The target is an addiction module antidote protein of the bacterial HigA family.

Target sequence: MPGKSKSRTTTSRGVVRRLPKKRPPTHPGEMLLEEFLQPMGISQSAFAQRLGVSYPRLNEIVNGHRSVTPDTALRLAQVLGMSADFWLGLQQDWDLWQAMHGDGAEEISRLEPIVHGGT

Starting binder: HSEEFREARRRMREEAARRAGTSSPEEIKQAVFEILEEALRGGLSKEEQRELVKEGYRLAAEAAQ

All structures and binding effects described here are computed predictions, not experimental findings.

## Variant 1

The binder mutations are K to R at position 29, in helix 2, and A to L at position 60, in helix 3. Neither original residue touches the target steadily. The pair is predicted to be favorable for binding. R29 hydrogen-bonds to the backbone of target G81, while L60 has no steady contact. Arginine's reach may explain the gain, though its effect is not isolated. This variant becomes the template for further mutations.

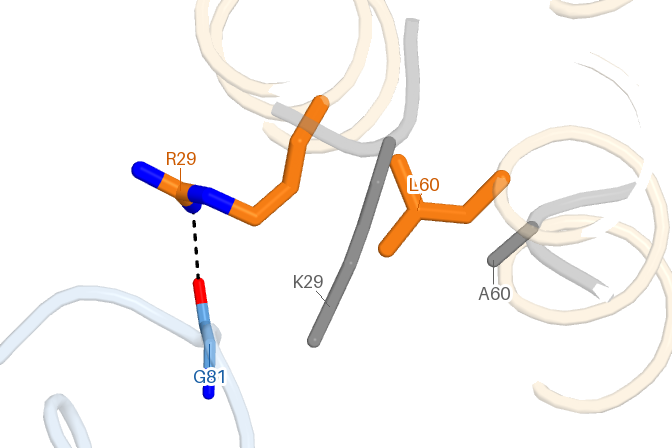
K to R at position 29 and A to L at position 60 near target G81, with old side chains gray, new ones orange and target residues blue. The close-ups each come from a single predicted structure, whose polar contacts are dashed; the text goes by what most predictions agree on, which may be fewer bonds.

## Variant 2

This variant combines G to W at position 42, G to L at position 43 and Y to F at position 57. Of the loop glycines, only G43 grazes the target, at R23. Y57 packs against target F36 and M40 and hydrogen-bonds to the L80 backbone. Here is what the mutations do: they sharply lower predicted affinity. No reliable pose emerges. The loop may need glycine's flexibility, or the tyrosine hydroxyl may be missed.

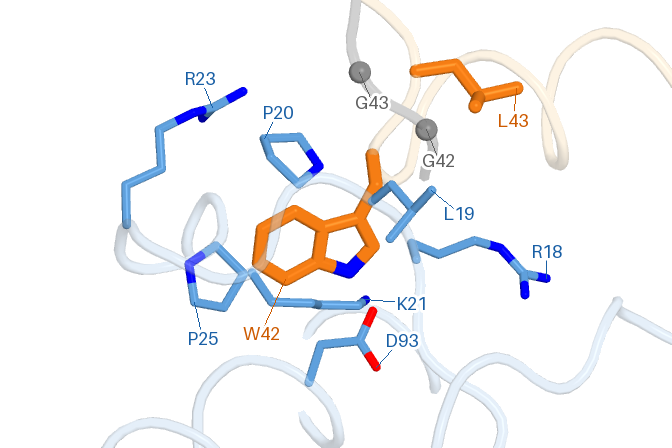
G to W at position 42 and G to L at position 43, overlaid on the template pose near target P20, K21 and R23.

## Variant 3

Next come G to E at position 43 and R to Q at position 50. G43 grazes target R23, while R50 contacts target E34, E35 and P39, salt-bridging E35. In the model, the changes seem to do little. E43 brushes target P20 and K21, and Q50 keeps a hydrogen bond to the E34 backbone, so the salt bridge may be dispensable. The template is retained.

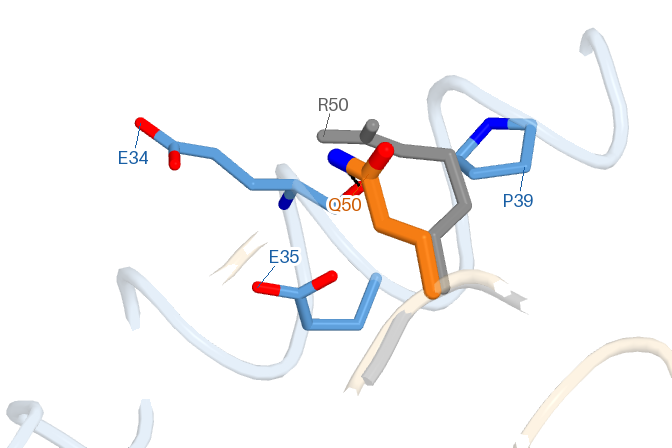
R to Q at position 50, beside target E34, E35 and P39.

## Variant 4

The mutations are E to R at position 37 and R to N at position 41. E37 hydrogen-bonds to the side chain and backbone of target S83, and R41 salt-bridges target D93. Together they give a severely compromised predicted affinity, with no dependable pose. Arginine probably cannot replace a carboxylate as hydrogen-bond acceptor, though the change at 41 may contribute.

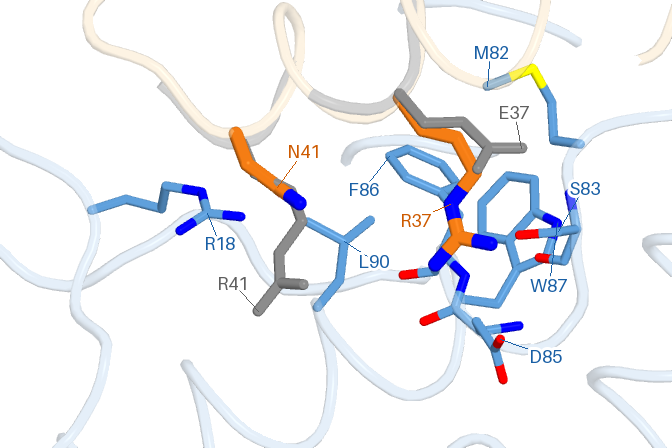
E to R at position 37 and R to N at position 41, overlaid on the template pose near target M82, S83 and F86.

## Variant 5

Here the binder receives L to Y at position 40, Q to R at position 49 and K to L at position 54. L40 lies against target M31 and F86, Q49 against target E35, and K54 has no steady partner. The variant is predicted to bind more tightly than the template, and replaces it.

The pose shifts. Y40 nestles among target M31, F36, M82 and F86 and hydrogen-bonds to E35. R49 salt-bridges E35, and L54 covers P39 and M40. Fuller hydrophobic packing and charge pairing plausibly share the credit.

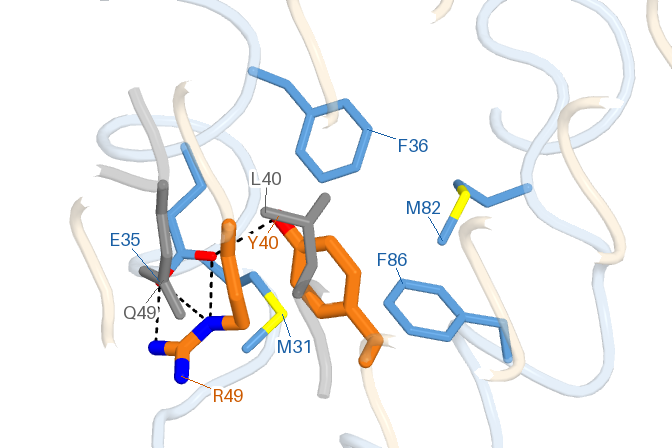
L to Y at position 40 and Q to R at position 49, with target M31, E35, F36, M82 and F86.

## Variant 6

This variant pairs Y to H at position 40 with R to V at position 41. Y40 occupies the target's hydrophobic patch, while R41 now only brushes target R18. The pair appears to strongly disfavor binding in the model. The binder shifts, leaving H40 against target R18 and V41 against M31 and F86. Valine is probably too small to take over tyrosine's role.

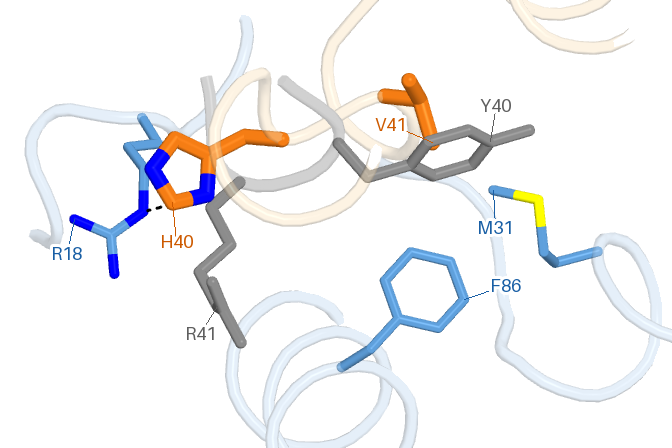
Y to H at position 40 and R to V at position 41 near target R18, M31 and F86, with the template overlaid on the new pose.

## Variant 7

The mutations are F to V at position 33 and E to N at position 38. F33 rests on target G81 and M82, and E38 has no steady contact. The combination is predicted to be unfavorable. V33 touches the same residues but likely covers them less fully, and binder R29 loses a hydrogen bond to the target's A77 backbone.

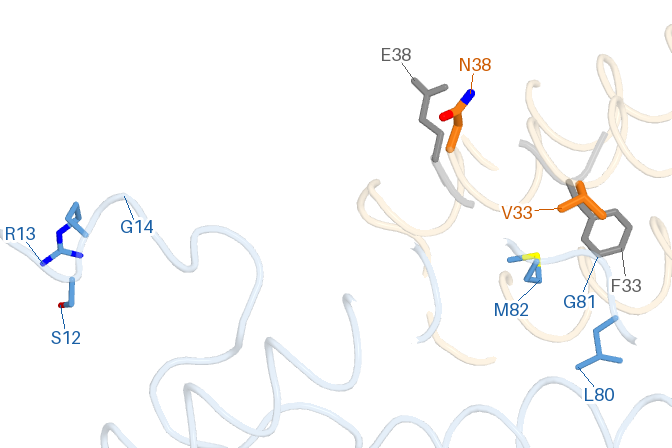
F to V at position 33 and E to N at position 38, with target L80, G81 and M82.

## Variant 8

Next are R to H at position 29 and R to Y at position 49. R29 hydrogen-bonds to the backbone of target A77 and Q78, and R49 pairs with target E35. The mutations greatly lower predicted affinity, and the model finds no convincing pose. Neither ring is likely to reproduce arginine's reach and charge.

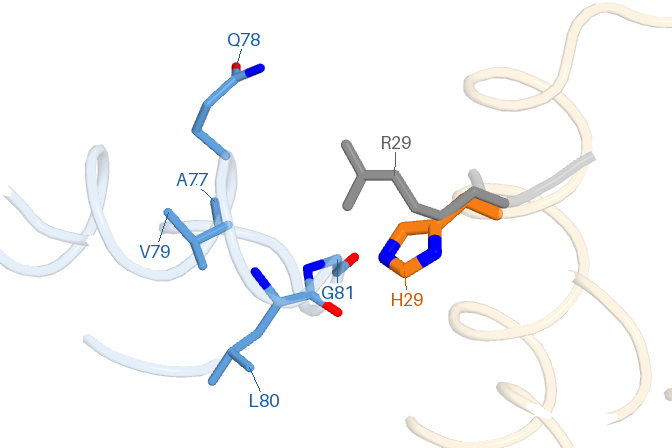
R to H at position 29, overlaid on the template pose near target A77 and Q78.

## Variant 9

This variant carries E to Q at position 4, which lacks steady target contact, and E to G at position 37, which holds target S83. The changes seem to hurt predicted binding badly. Q4 remains uninvolved, and G37 only skims target M82 and F86. The lost hydrogen bonds are the likely cause, and glycine may also weaken the helix.

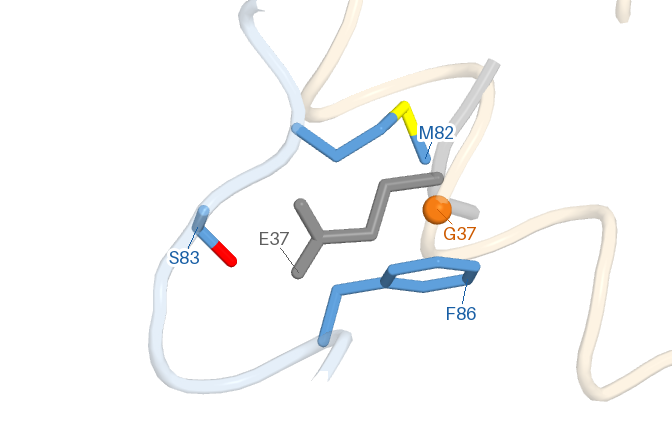
E to G at position 37, facing target M82, S83 and F86.

## Variant 10

Here the mutations are F to Y at position 33, over target G81 and M82, and Y to F at position 40, which hydrogen-bonds to target E35. They give a compromised predicted affinity. Both rings keep their packing partners, but F40 cannot make the hydrogen bond, and binder Y57 loses its contact with target L80. The hydroxyl probably matters at 40, although adding one at 33 could also be costly.

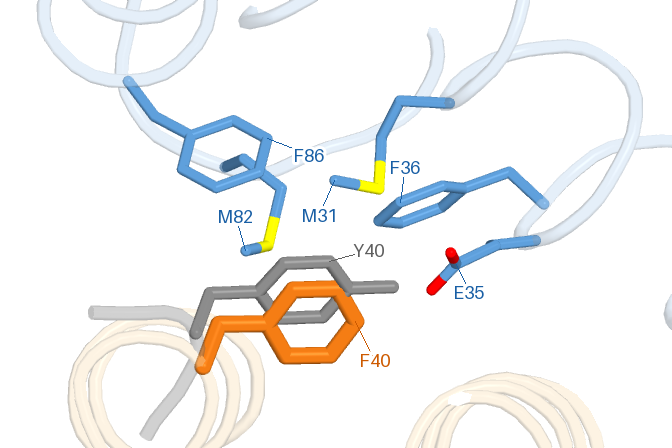
Y to F at position 40, among target M31, E35, F36, M82 and F86.

## Variant 11

The mutations are F to Q at position 33 and L to I at position 36. Both original residues pack against target M82. The variant is expected to bind far less tightly than the template, and has no reliable pose. A polar amide and a beta-branched side chain may fit poorly around the methionine.

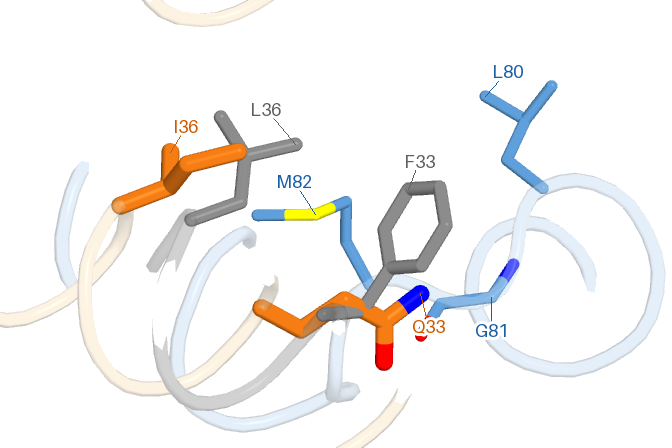
F to Q at position 33 and L to I at position 36, near target G81 and M82.

## Variant 12

This variant combines E to Y at position 37, opposite target S83, with R to L at position 50, which contacts target E34, E35 and P39. The pair appears to strongly disfavor modelled binding, and no clear pose results. Tyrosine may be too bulky beside S83, and leucine's side chain cannot hydrogen-bond to E34.

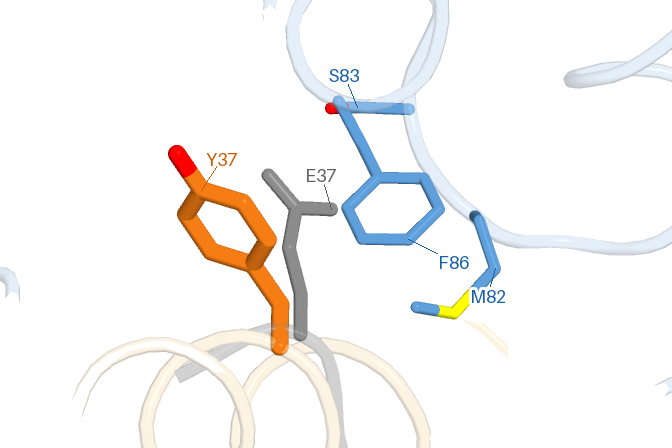
E to Y at position 37, overlaid on the template pose near target M82, S83 and F86.

## Variant 13

Next come R to P at position 29, E to Q at position 38 and R to Y at position 50. Both arginines hydrogen-bond to the target backbone, while E38 has no steady partner. The set is predicted to be highly unfavorable, with no settled pose. Proline may distort helix 2, on top of the loss of both arginines.

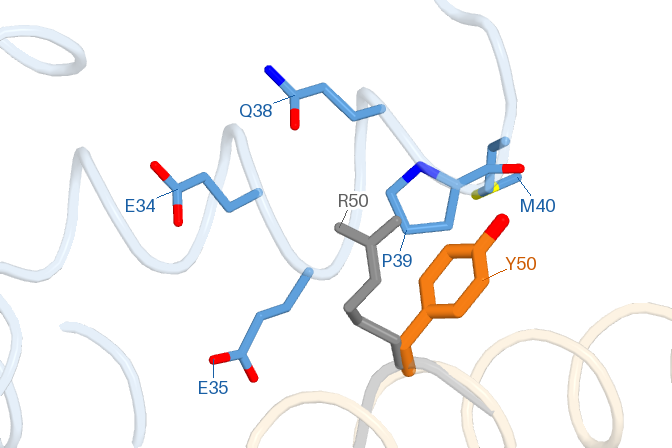
R to Y at position 50, overlaid on the template pose near target E34, E35 and P39.

## Variant 14

The mutations are R to Y at position 29, Y to K at position 40 and R to M at position 49. R29 contacts the target backbone, while Y40 and R49 both engage target E35. These changes steeply lower predicted affinity, leaving the pose uncertain. Lysine probably suits the hydrophobic patch poorly, and methionine cannot form a salt bridge.

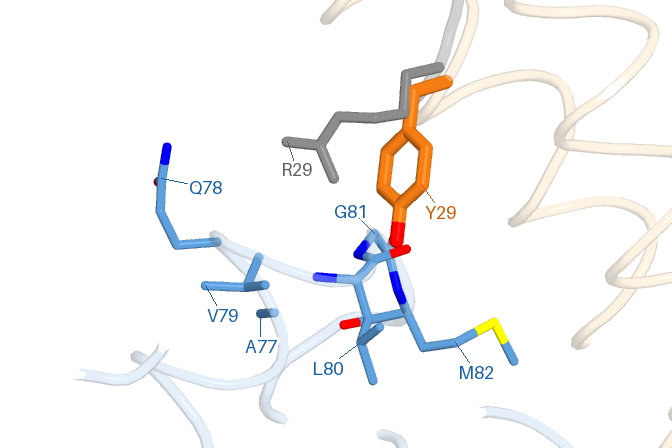
R to Y at position 29, overlaid on the template pose near target A77, Q78 and G81.

## Variant 15

This variant has R to Q at position 29, opposite target A77 and Q78, and L to K at position 54, against target P39 and M40. The changes seem to hurt predicted binding. Q29 merely grazes target G81, and K54 keeps P39 but loses M40. Either loss could account for the decline.

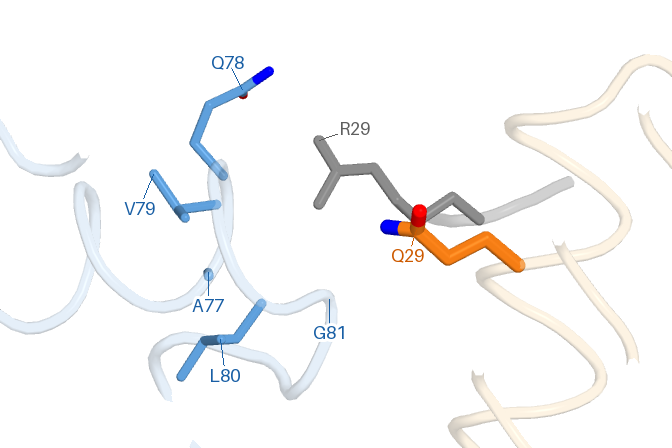
R to Q at position 29, near target A77, Q78 and G81.

## Variant 16

Here E to M at position 37, facing target S83, accompanies V to M at position 53, resting on target F36. The resulting predicted affinity is severely compromised, and no trustworthy pose is found. M37 lacks the carboxylate that holds S83, and M53 may crowd F36.

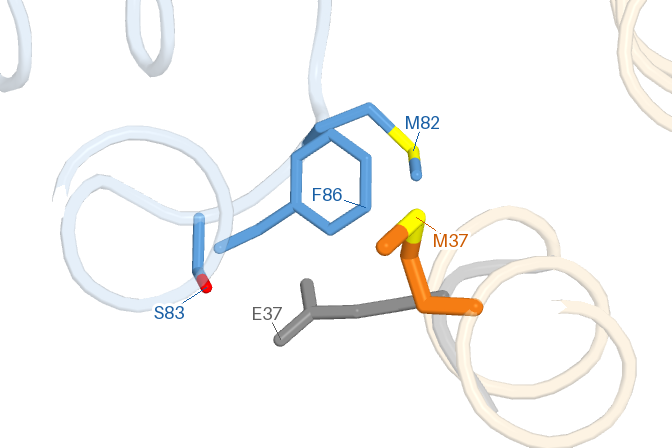
E to M at position 37, overlaid on the template pose near target M82, S83 and F86.

## Variant 17

The mutations are Y to L at position 40, in the hydrophobic patch, and R to F at position 49, paired with target E35. The variant is predicted to bind much less tightly than the template. The pose shifts, with F49 taking over the patch and L40 touching only target F86. Neither can bond to E35, which suggests that hydrophobic packing alone is insufficient.

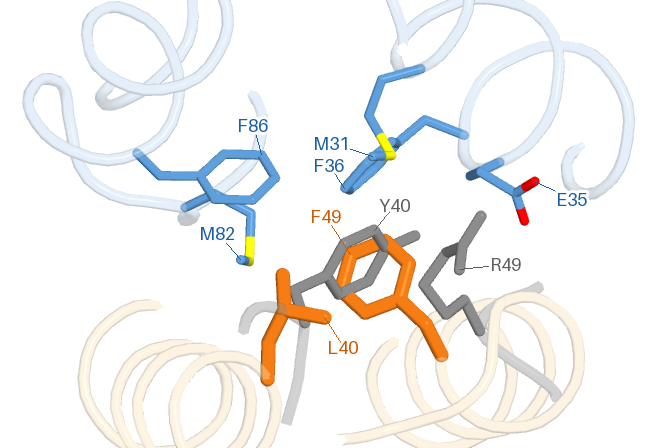
Y to L at position 40 and R to F at position 49, with target M31, E35, F36, M82 and F86.

## Variant 18

This variant combines E to P at position 4, F to L at position 33 and E to Y at position 37. E4 has no steady contact, F33 covers target G81 and M82, and E37 holds target S83. The set appears to strongly disfavor binding in the model, which yields no firm pose. Losing E37 is again a plausible cause, though the other mutations may contribute.

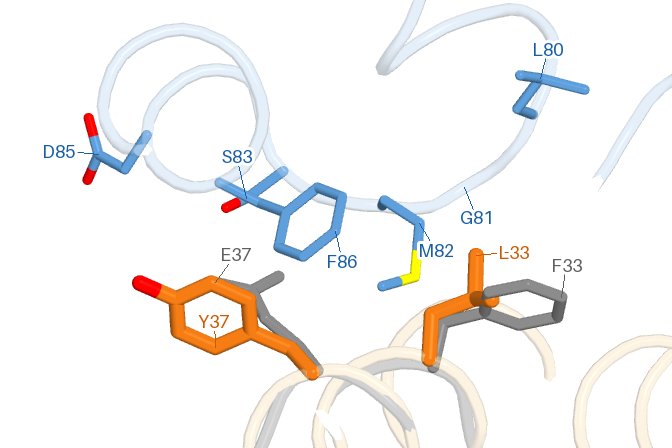
F to L at position 33 and E to Y at position 37, overlaid on the template pose near target G81, M82 and S83.

## Variant 19

The mutations are Q to A at position 30 and K to R at position 46. Q30 has no steady contact, while K46 lies against target E34 and E35, salt-bridging E34. The pair is predicted to be favorable, and becomes the template. A30 has no steady partner, but R46 salt-bridges target E30 and E35, and binder R50 now pairs with E34. Arginine's broad charged group probably spans this acidic cluster better than lysine does.

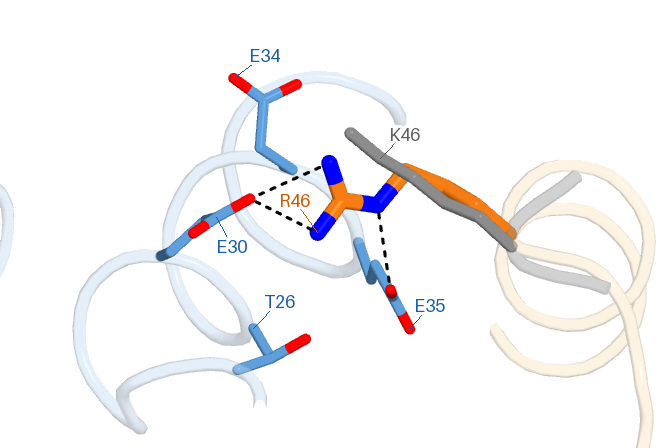
K to R at position 46, with target T26, E30, E34 and E35.

## The resulting design

The best design carries the mutations of variants 1, 5 and 19. It is predicted to bind far better than the starting binder, with a confidently modelled interface.

Final binder: HSEEFREARRRMREEAARRAGTSSPEEIRAAVFEILEEAYRGGLSREERRELVLEGYRLLAEAAQ

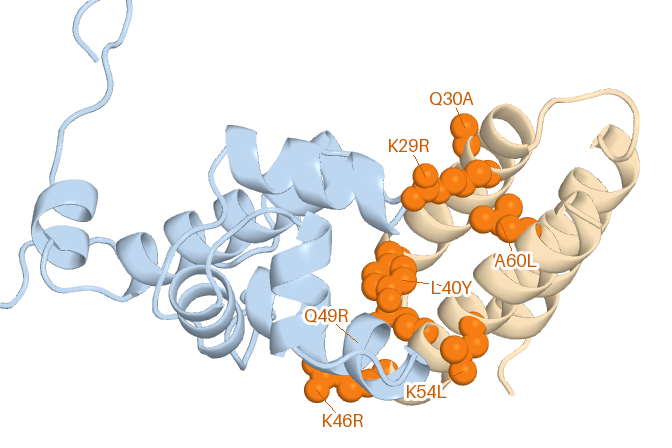
The whole final complex, with the target pale blue, the binder pale orange and side chains that differ from the start as orange spheres.

## What the target wants

On binder helix 2, the predictions favor glutamate at 37 to hydrogen-bond with target S83, and tyrosine at 40 to pack among target M31, F36, M82 and F86 while bonding to E35. Phenylalanine at 33 and leucine at 36 cover target M82, and arginine at 29 reaches the backbone of target Q78 and V79.

On helix 3, they favor arginines at 46 and 49 against the target's acidic cluster of E30, E34 and E35. Position 50 appears to need a hydrogen-bond donor, either arginine or glutamine. Hydrophobic V53, L54 and Y57 cover target F36, P39 and M40, with Y57 also bonding to the L80 backbone.

The predictions argue against replacing E37, F33 or Y40, removing the arginines at 29 and 49, and perhaps adding bulk at loop position 42. Because every variant carries several mutations, these preferences remain inferences.